Mutating a minibinder against ribonuclease P protein component 4

A tyrosine set among arginines is the most distinctive residue in this site on ribonuclease P protein component 4 from Thermoprotei. The surface around it is strongly basic, with hydrophobic side chains scattered over its helices and strands.

Target sequence: MPKSKLSVLREIARERIILLYKLAVERARKGDHVLARRYVEIMLKISAKARVKPPRYIRRGYCRSCKIPLIPGVTSRVRVRSKGSVTRVVVSCLACGWMRRYVVKT

Starting 75-residue minibinder: QQQQQQHRKKILRLLRKTFKDYSDAQIIFFLHQFLPDDDDDDEEEIINGMQIYFGDLDEAEIKKAAKEYIEYRKQ

Folding the sequences together gives this model.
């Protein structure tokens, strides 16, 4: 059976989302923050229009405030603190100061 | 508790071998990219994310690390 037109369009959108995030990371590693943010912004517009949820590593991989890709040691700082069965991760955007906290249950 | 700490140490030790040029903070950030969420146990997504962040590594090493991480998450 042929794939539906909508299914094909969603597959193309997912591939574009992944490609754009990869390009954003490459630009951010080279210090081109402007183009890196632009790639993330385009990626997010494609995701919204096609109603395609990006993979988790992408959803958690950019600053929600300034849209820069979060790359530990380059554009972000990651702190890890464990207490008992709970691990707390704090990710800070070095470009704009935004931070996000994750709690990991073990 | 002790069994889960031993498991976590094992997976970090494995990931350090695979990602030896990366800091513990980078590795731990990666683990949190793939930690349980309500839609997220796809091995292929984990492999793709690892390839993007650790793009200079051999695909076979990344696949092995992804499988070990998935087994870590089941516990």
């Amino acid at each position: 059976m042929p794939k539906s037109k909508l299914s094909v369009l969603r597959e193309i959108a997912r591939e574009r989302i992944i490609l754009l995030y990869k390009l954003a990371v490459e630009r951010a590693r080279k210090g081109d923050h402007v183009l890196a943010r632009r790639y993330v912004e385009i990626m997010l517009k494609i995701s919204a229009k096609a109603r395609v949820k990006p993979p988790r590593y992408i959803r958690r991989g950019y600053c929600r405030s300034c849209k820069i890709p979060l790359i530990p040691g380059v554009t972000s700082r990651v702190r890890v603190r464990s207490k008992g069965s709970v691990t707390r991760v704090v990710v800070s955007c070095l470009a704009c100061g935004w931070m996000r906290r994750y709690v990991v249950k073990t | 508790q002790q069994q889960q700490q031993q498991h976590r140490k094992k997976i970090l030790r494995l990931l350090r071998k695979t990602f030896k040029d990366y800091s513990d903070a980078q590795i731990i950030f990666f683990l949190h990219q793939f930690l349980p969420d309500d839609d997220d146990d796809d091995e292929e997504e984990i492999i793709n994310g690892m390839q993007i962040y650790f793009g200079d590594l051999d695909e076979a090493e990344i696949k092995k690390a992804a499988k070990e991480y998935i087994e870590y998450r089941k516990q």

All structures and binding effects here were calculated, and only experiments could confirm them. Each step mutated the template, meaning the best design up to that point.

The first step changed Q to E at position 4, in the binder's first helix. The starting design had no reliable placement on the target, so Q4 had no assignable partners. The predicted effect on binding was neutral. Extra negative charge left the placement just as uncertain, and Q4 stayed.

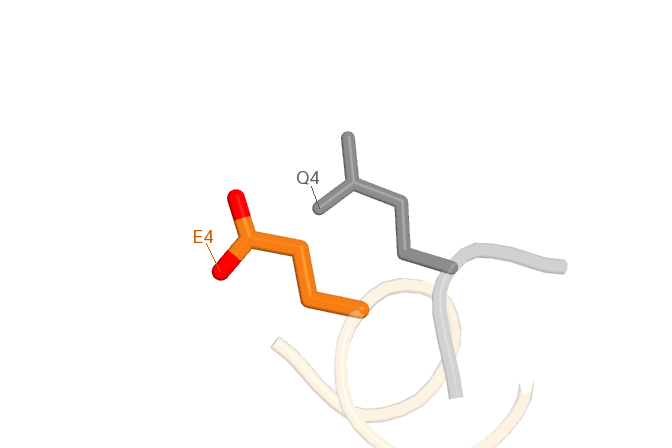
Q to E at position 4, with the old binder laid onto the new pose and no target residue near enough to draw; close-ups show old side chains gray, new ones orange and target residues blue. Each close-up shows one of several predicted models, with close polar atoms joined by dashes; the description keeps to bonds found in a majority of the models.

Step 2 changed E to D at position 45, in the third helix, again with no dependable contacts to start from. By the prediction, this was likely a wash. Shortening the acid did not settle the binder, and the template was unchanged.

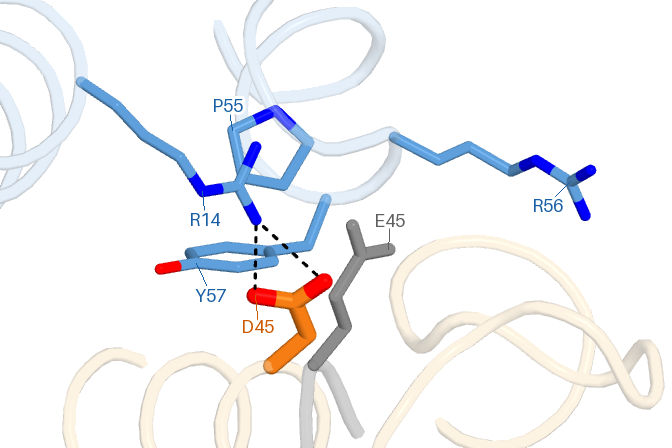
E to D at position 45, with target R14, P55, R56 and Y57.

Step 3 paired F to H at position 29, in the second helix, with R to P at position 73, in the fourth. Neither old residue had defined partners. Following these mutations, predicted binding was essentially unaltered. With the complex still unresolved, this said little about either position, and neither was kept.

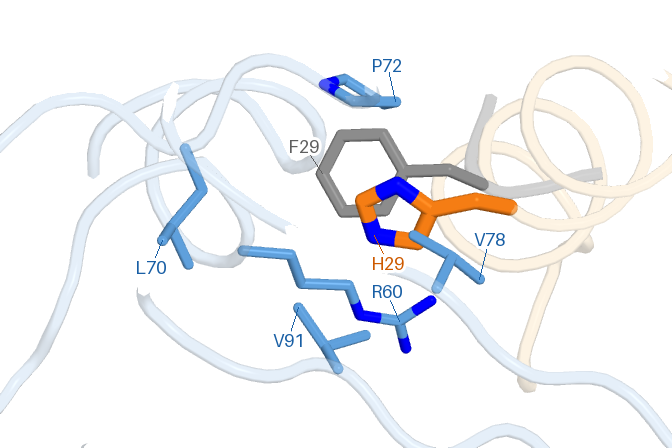
F to H at position 29, with target R60, L70, P72, V78 and V91.

Step 4 changed G to P at position 55, a loop residue after the third helix with no known contacts. The computed outcome for engagement of the target was an improvement. The binder now took a definite position, with its proline against target R29. Proline restricts the backbone, so it probably steadied a loop that glycine had left flexible. This became the template.

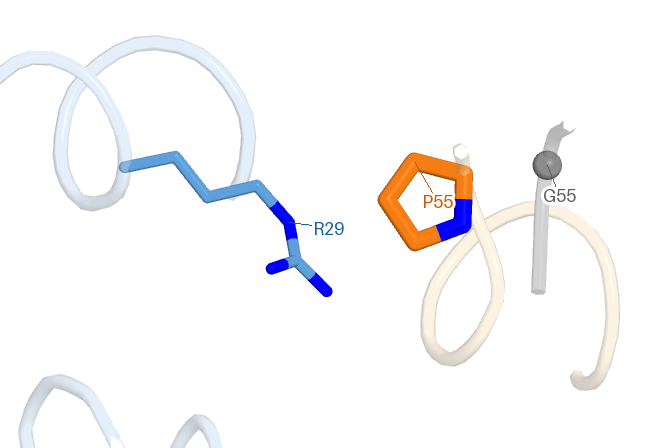
G to P at position 55, with target R29.

Step 5 changed P to D at position 55, replacing the ring that rested on target R29. The mutation made predicted binding weaker. The placement became uncertain again, suggesting that proline's shape mattered more than a complementary charge. The proline stayed.

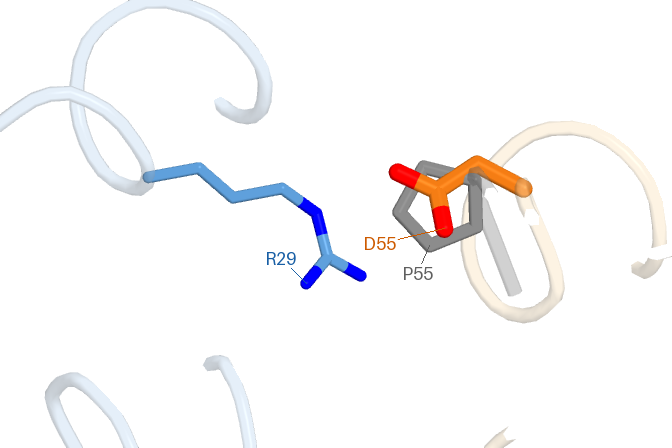
P to D at position 55, with target R29.

Step 6 changed Y to R at position 53, in the third helix. The tyrosine touched target P72, and its backbone hydrogen-bonded to target R29. Introducing arginine lowered the predicted affinity. No dependable arrangement remained, plausibly because a ring had been traded for a positive charge facing a basic surface. The mutation was dropped.

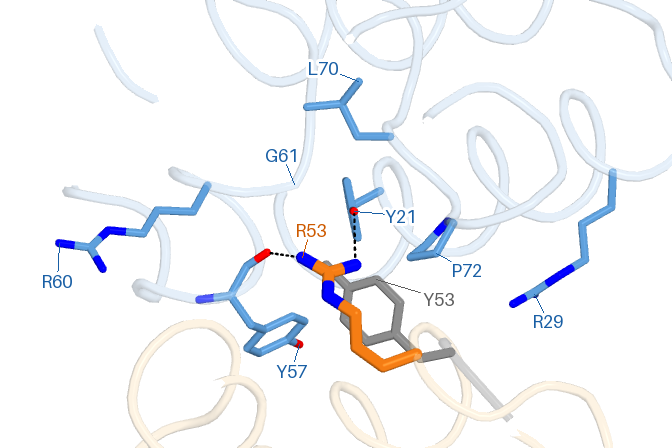
Y to R at position 53, with target Y21, R29, Y57, R60 and P72.

Step 7 changed I to D at position 52. The neighboring step's helix carried this isoleucine against target Y21, V25 and Y57, with a backbone hydrogen bond to target R29. The modelled effect was unfavorable for binding. The binder lost its defined seat, probably because a carboxylate suited that hydrophobic patch poorly. I52 was retained.

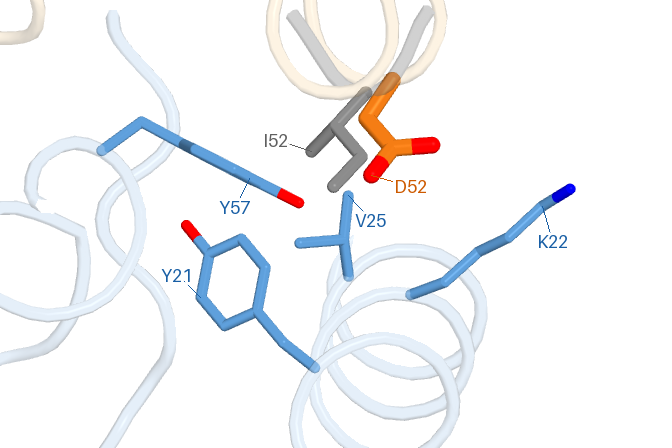
I to D at position 52, with target Y21, K22, V25 and Y57.

Step 8 changed the same residue from I to M. In the model this was likely a setback. Methionine still reached target Y21, V25 and Y57, and added K22, but the backbone bond to R29 disappeared and the binder shifted. Hydrophobicity alone seemed insufficient without isoleucine's compact, branched shape, so the template stood.

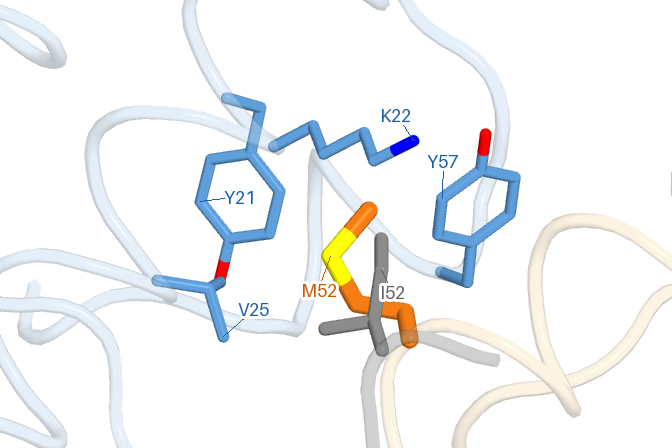
I to M at position 52, with target Y21, K22, V25 and Y57.

Step 9 changed F to P at position 29, where the ring lay on target T87, V89 and V104. Following the mutation, predicted binding was sharply reduced. The complex could no longer be placed reliably. Proline removed the aromatic surface and probably distorted the second helix as well; it was discarded.

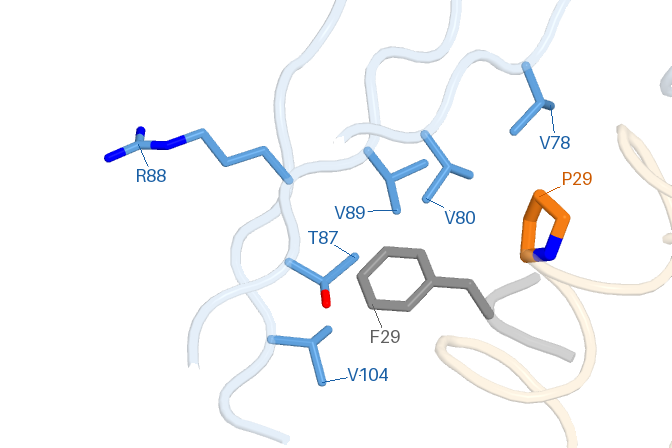
F to P at position 29, with the variant laid onto the earlier pose beside target V78, V80, T87, V89 and V104.

Step 10 combined H to Y at position 32, L to I at position 35, D to E at position 39 and E to D at position 45. H32, in the second helix, and L35, in the following loop, only grazed target R56. D39 had no steady partner, while E45 formed a salt bridge with target R14 and touched target P55. The predicted outcome for engagement was a gain. The binder shifted, bringing Y32 against target V89, Y102 and V104, and I35 against V104, with both backbones hydrogen-bonded to target R60. E39 paired with target R56 and R59, binder D41 also paired with R56, and D45 kept the old contacts. Better hydrophobic cover and charge pairing may both have helped, but no single mutation could be credited. All four entered the template.

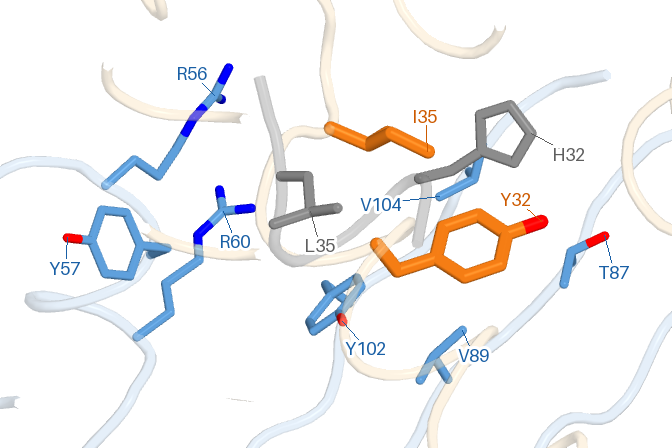
H to Y at position 32 and L to I at position 35, with target R56, R60, V89, Y102 and V104.

Step 11 changed A to Q at position 25, where the second helix just brushed target P72 and V78. This made computed binding stronger. Glutamine lay along target P72, R77 and V78 and hydrogen-bonded to the V78 backbone. Reaching that strand apparently outweighed the loss of a backbone bond from binder Q33 to target R60, and Q25 was carried forward.

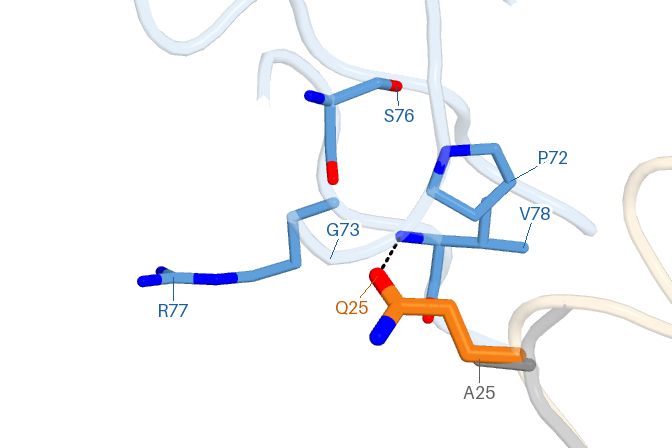
A to Q at position 25, with target P72, R77 and V78.

Step 12 changed D to G at position 37, a loop residue without a steady partner. Introducing glycine lowered the expected affinity. It made no lasting contact either, and although binder I52 gained target Y57, binder Y32 lost target Y102. The contacts did not clearly explain the result; a looser or less acidic loop might. D37 stayed.

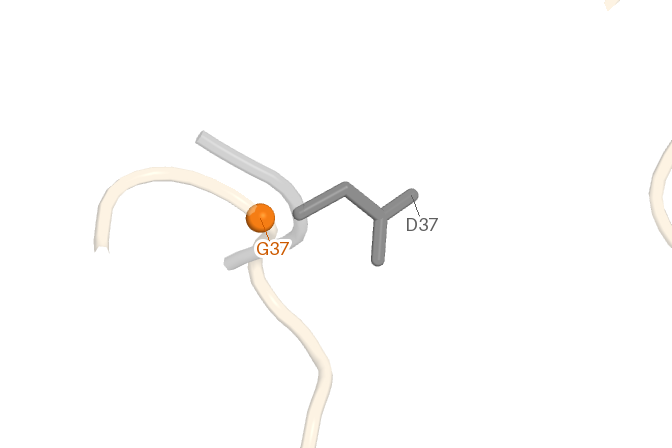
D to G at position 37, with no target residue near enough to draw.

Step 13 changed R to F at position 8, in the first helix, which had only skimmed target V104. The predicted effect was favorable for binding. The ring settled onto target V80, T87 and V104, a largely nonpolar patch that presumably suited it better than a cation. Binder Y32 gave up V104 but gained target R60, V91 and a hydrogen bond to R100. F8 joined the template.

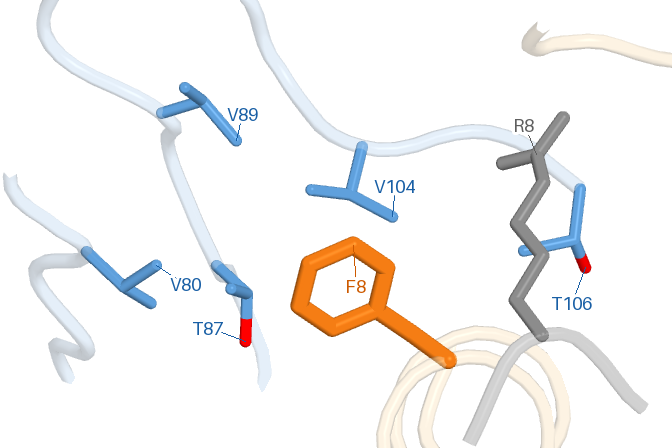
R to F at position 8, with target V80, T87, V89 and V104.

Step 14 combined G to L at position 49 with I to Q at position 52, both in the third helix. G49 scarcely met target Y57, while I52 covered target Y21, V25 and Y57. The pair was likely a major setback, by the prediction. No trustworthy placement survived. Losing isoleucine fit the earlier results, though leucine's bulk could have contributed, and both were rejected.

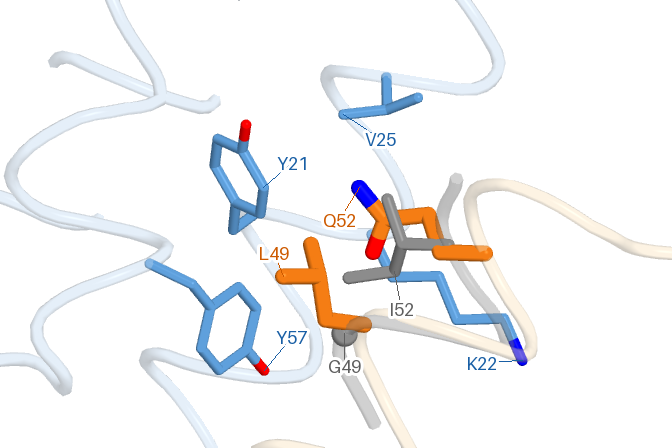
G to L at position 49 and I to Q at position 52, with target Y21, K22, V25 and Y57.

Step 15 made Q to H at position 1, D to Q at position 38, D to Y at position 45 and P to D at position 55. Q1 grazed target S85, D38 and D45 formed salt bridges with target R56 and R14 respectively, and the proline touched target R29. Following these mutations, modelled binding was greatly reduced. H1 and Q38 had no steady partners. Y45 lost the salt bridge, instead touching target P55 and Y57 and hydrogen-bonding to the R56 backbone. D55 did pair with target R29, but binder I35 lost its backbone bonds to target R60 and Y102. The lost acids and proline were plausible but inseparable causes, and nothing was kept.

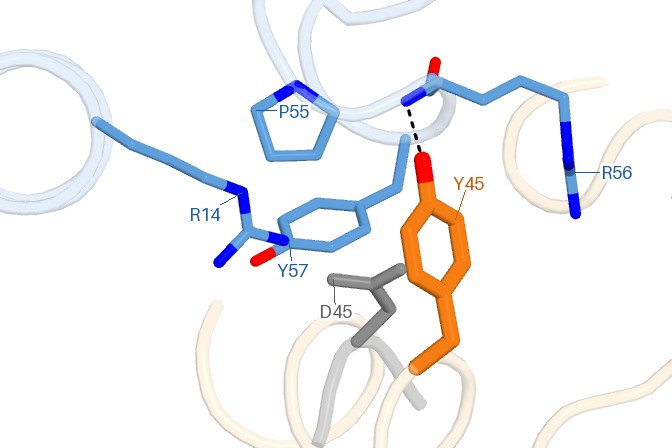
D to Y at position 45, with target R14, P55, R56 and Y57.

Step 16 changed P to G at position 36. This loop proline touched target K105, and its backbone hydrogen-bonded to target R56. The computed outcome for engagement was a loss. Glycine's backbone bonded to target Y102 instead, and binder F8 slipped off target V80. Proline had probably held the loop in register, and it remained.

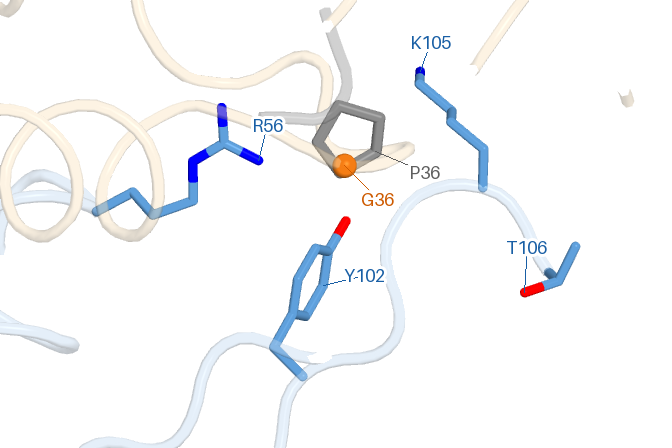
P to G at position 36, with target R56, Y102, K105 and T106.

Step 17 paired G to A at position 49 with Y to F at position 53. G49 was still marginally near target Y57, and Y53 now hydrogen-bonded to target Y21. Together they made predicted binding stronger. A49 met target Y57, F53 lay against target Y21 and P72, and binder N48 moved from Y57 to hydrogen-bond with target K22. Alanine may have firmed the helix while phenylalanine improved the nonpolar fit, but their shares were unknown. Both were adopted.

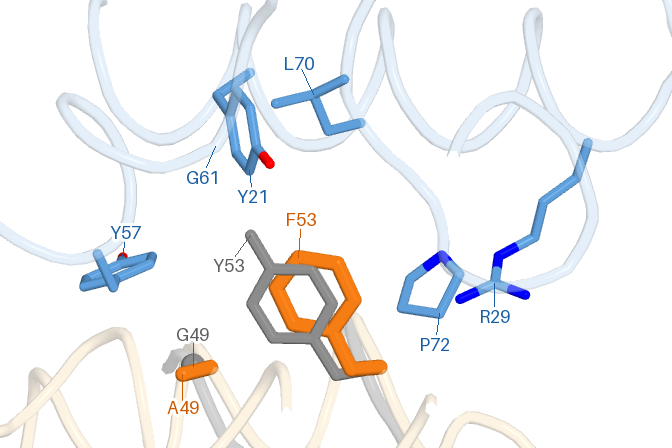
G to A at position 49 and Y to F at position 53, with target Y21, Y57 and P72.

Step 18 changed A to L at position 49, enlarging the methyl that touched target Y57. Introducing leucine lowered the predicted affinity. It still touched Y57, but binder N48 lost target K22, and binder Q33 lost its hydrogen bond to the Y57 backbone. The space seemed too tight for leucine, so alanine stayed.

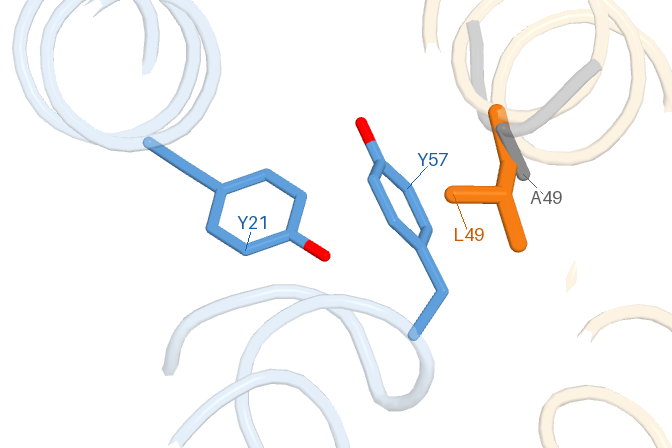
A to L at position 49, with target Y21 and Y57.

Step 19 combined F to M at position 8, P to D at position 36, N to I at position 48 and I to W at position 52. On the target, F8 covered V80, T87, V89 and V104; P36 met R56, K105 and T106; N48 hydrogen-bonded to K22; and I52 contacted Y21, K22, V25 and R29. The predicted effect was strongly unfavorable for binding. The binder no longer had a credible position. With several anchors changed at once, none could be singled out, and all four mutations were dropped.

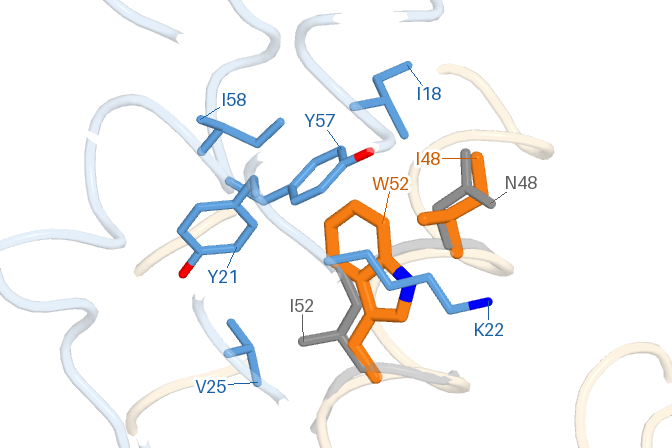
N to I at position 48 and I to W at position 52, with target I18, Y21, K22, V25 and Y57.

The best design was therefore the template from step 17, with a well-defined modelled interface and far better predicted binding than the start.

Final sequence: QQQQQQHFKKILRLLRKTFKDYSDQQIIFFLYQFIPDDEDDDEEDIINAMQIFFPDLDEAEIKKAAKEYIEYRKQ

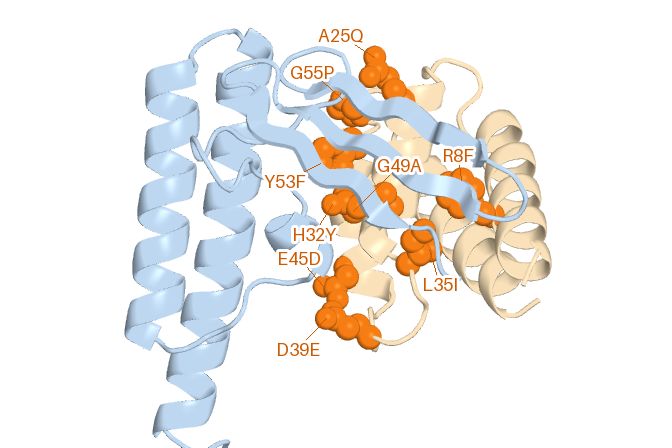
The whole final complex, with the target pale blue, the binder pale orange and side chains that differ from the start as orange spheres.

The predictions favored hydrophobic cover for the target's strands, from binder F8, I28, F29, Y32 and I35, with Q25 reaching the backbone of target V78. Against the target's helices they favored isoleucine at binder position 52, an aromatic ring at 53 and a small side chain at 49, with binder N48 meeting target K22. Acids at binder positions 38, 39, 41 and 45 answered target R56, R59 and R14, although their individual worth was not isolated, and prolines at 36 and 55 appeared to hold the loops in shape. The models argued against arginine at binder positions 8 and 53, any tested replacement for I52, bulk at 49, proline at 29, and glycine at 36, 37 or 55.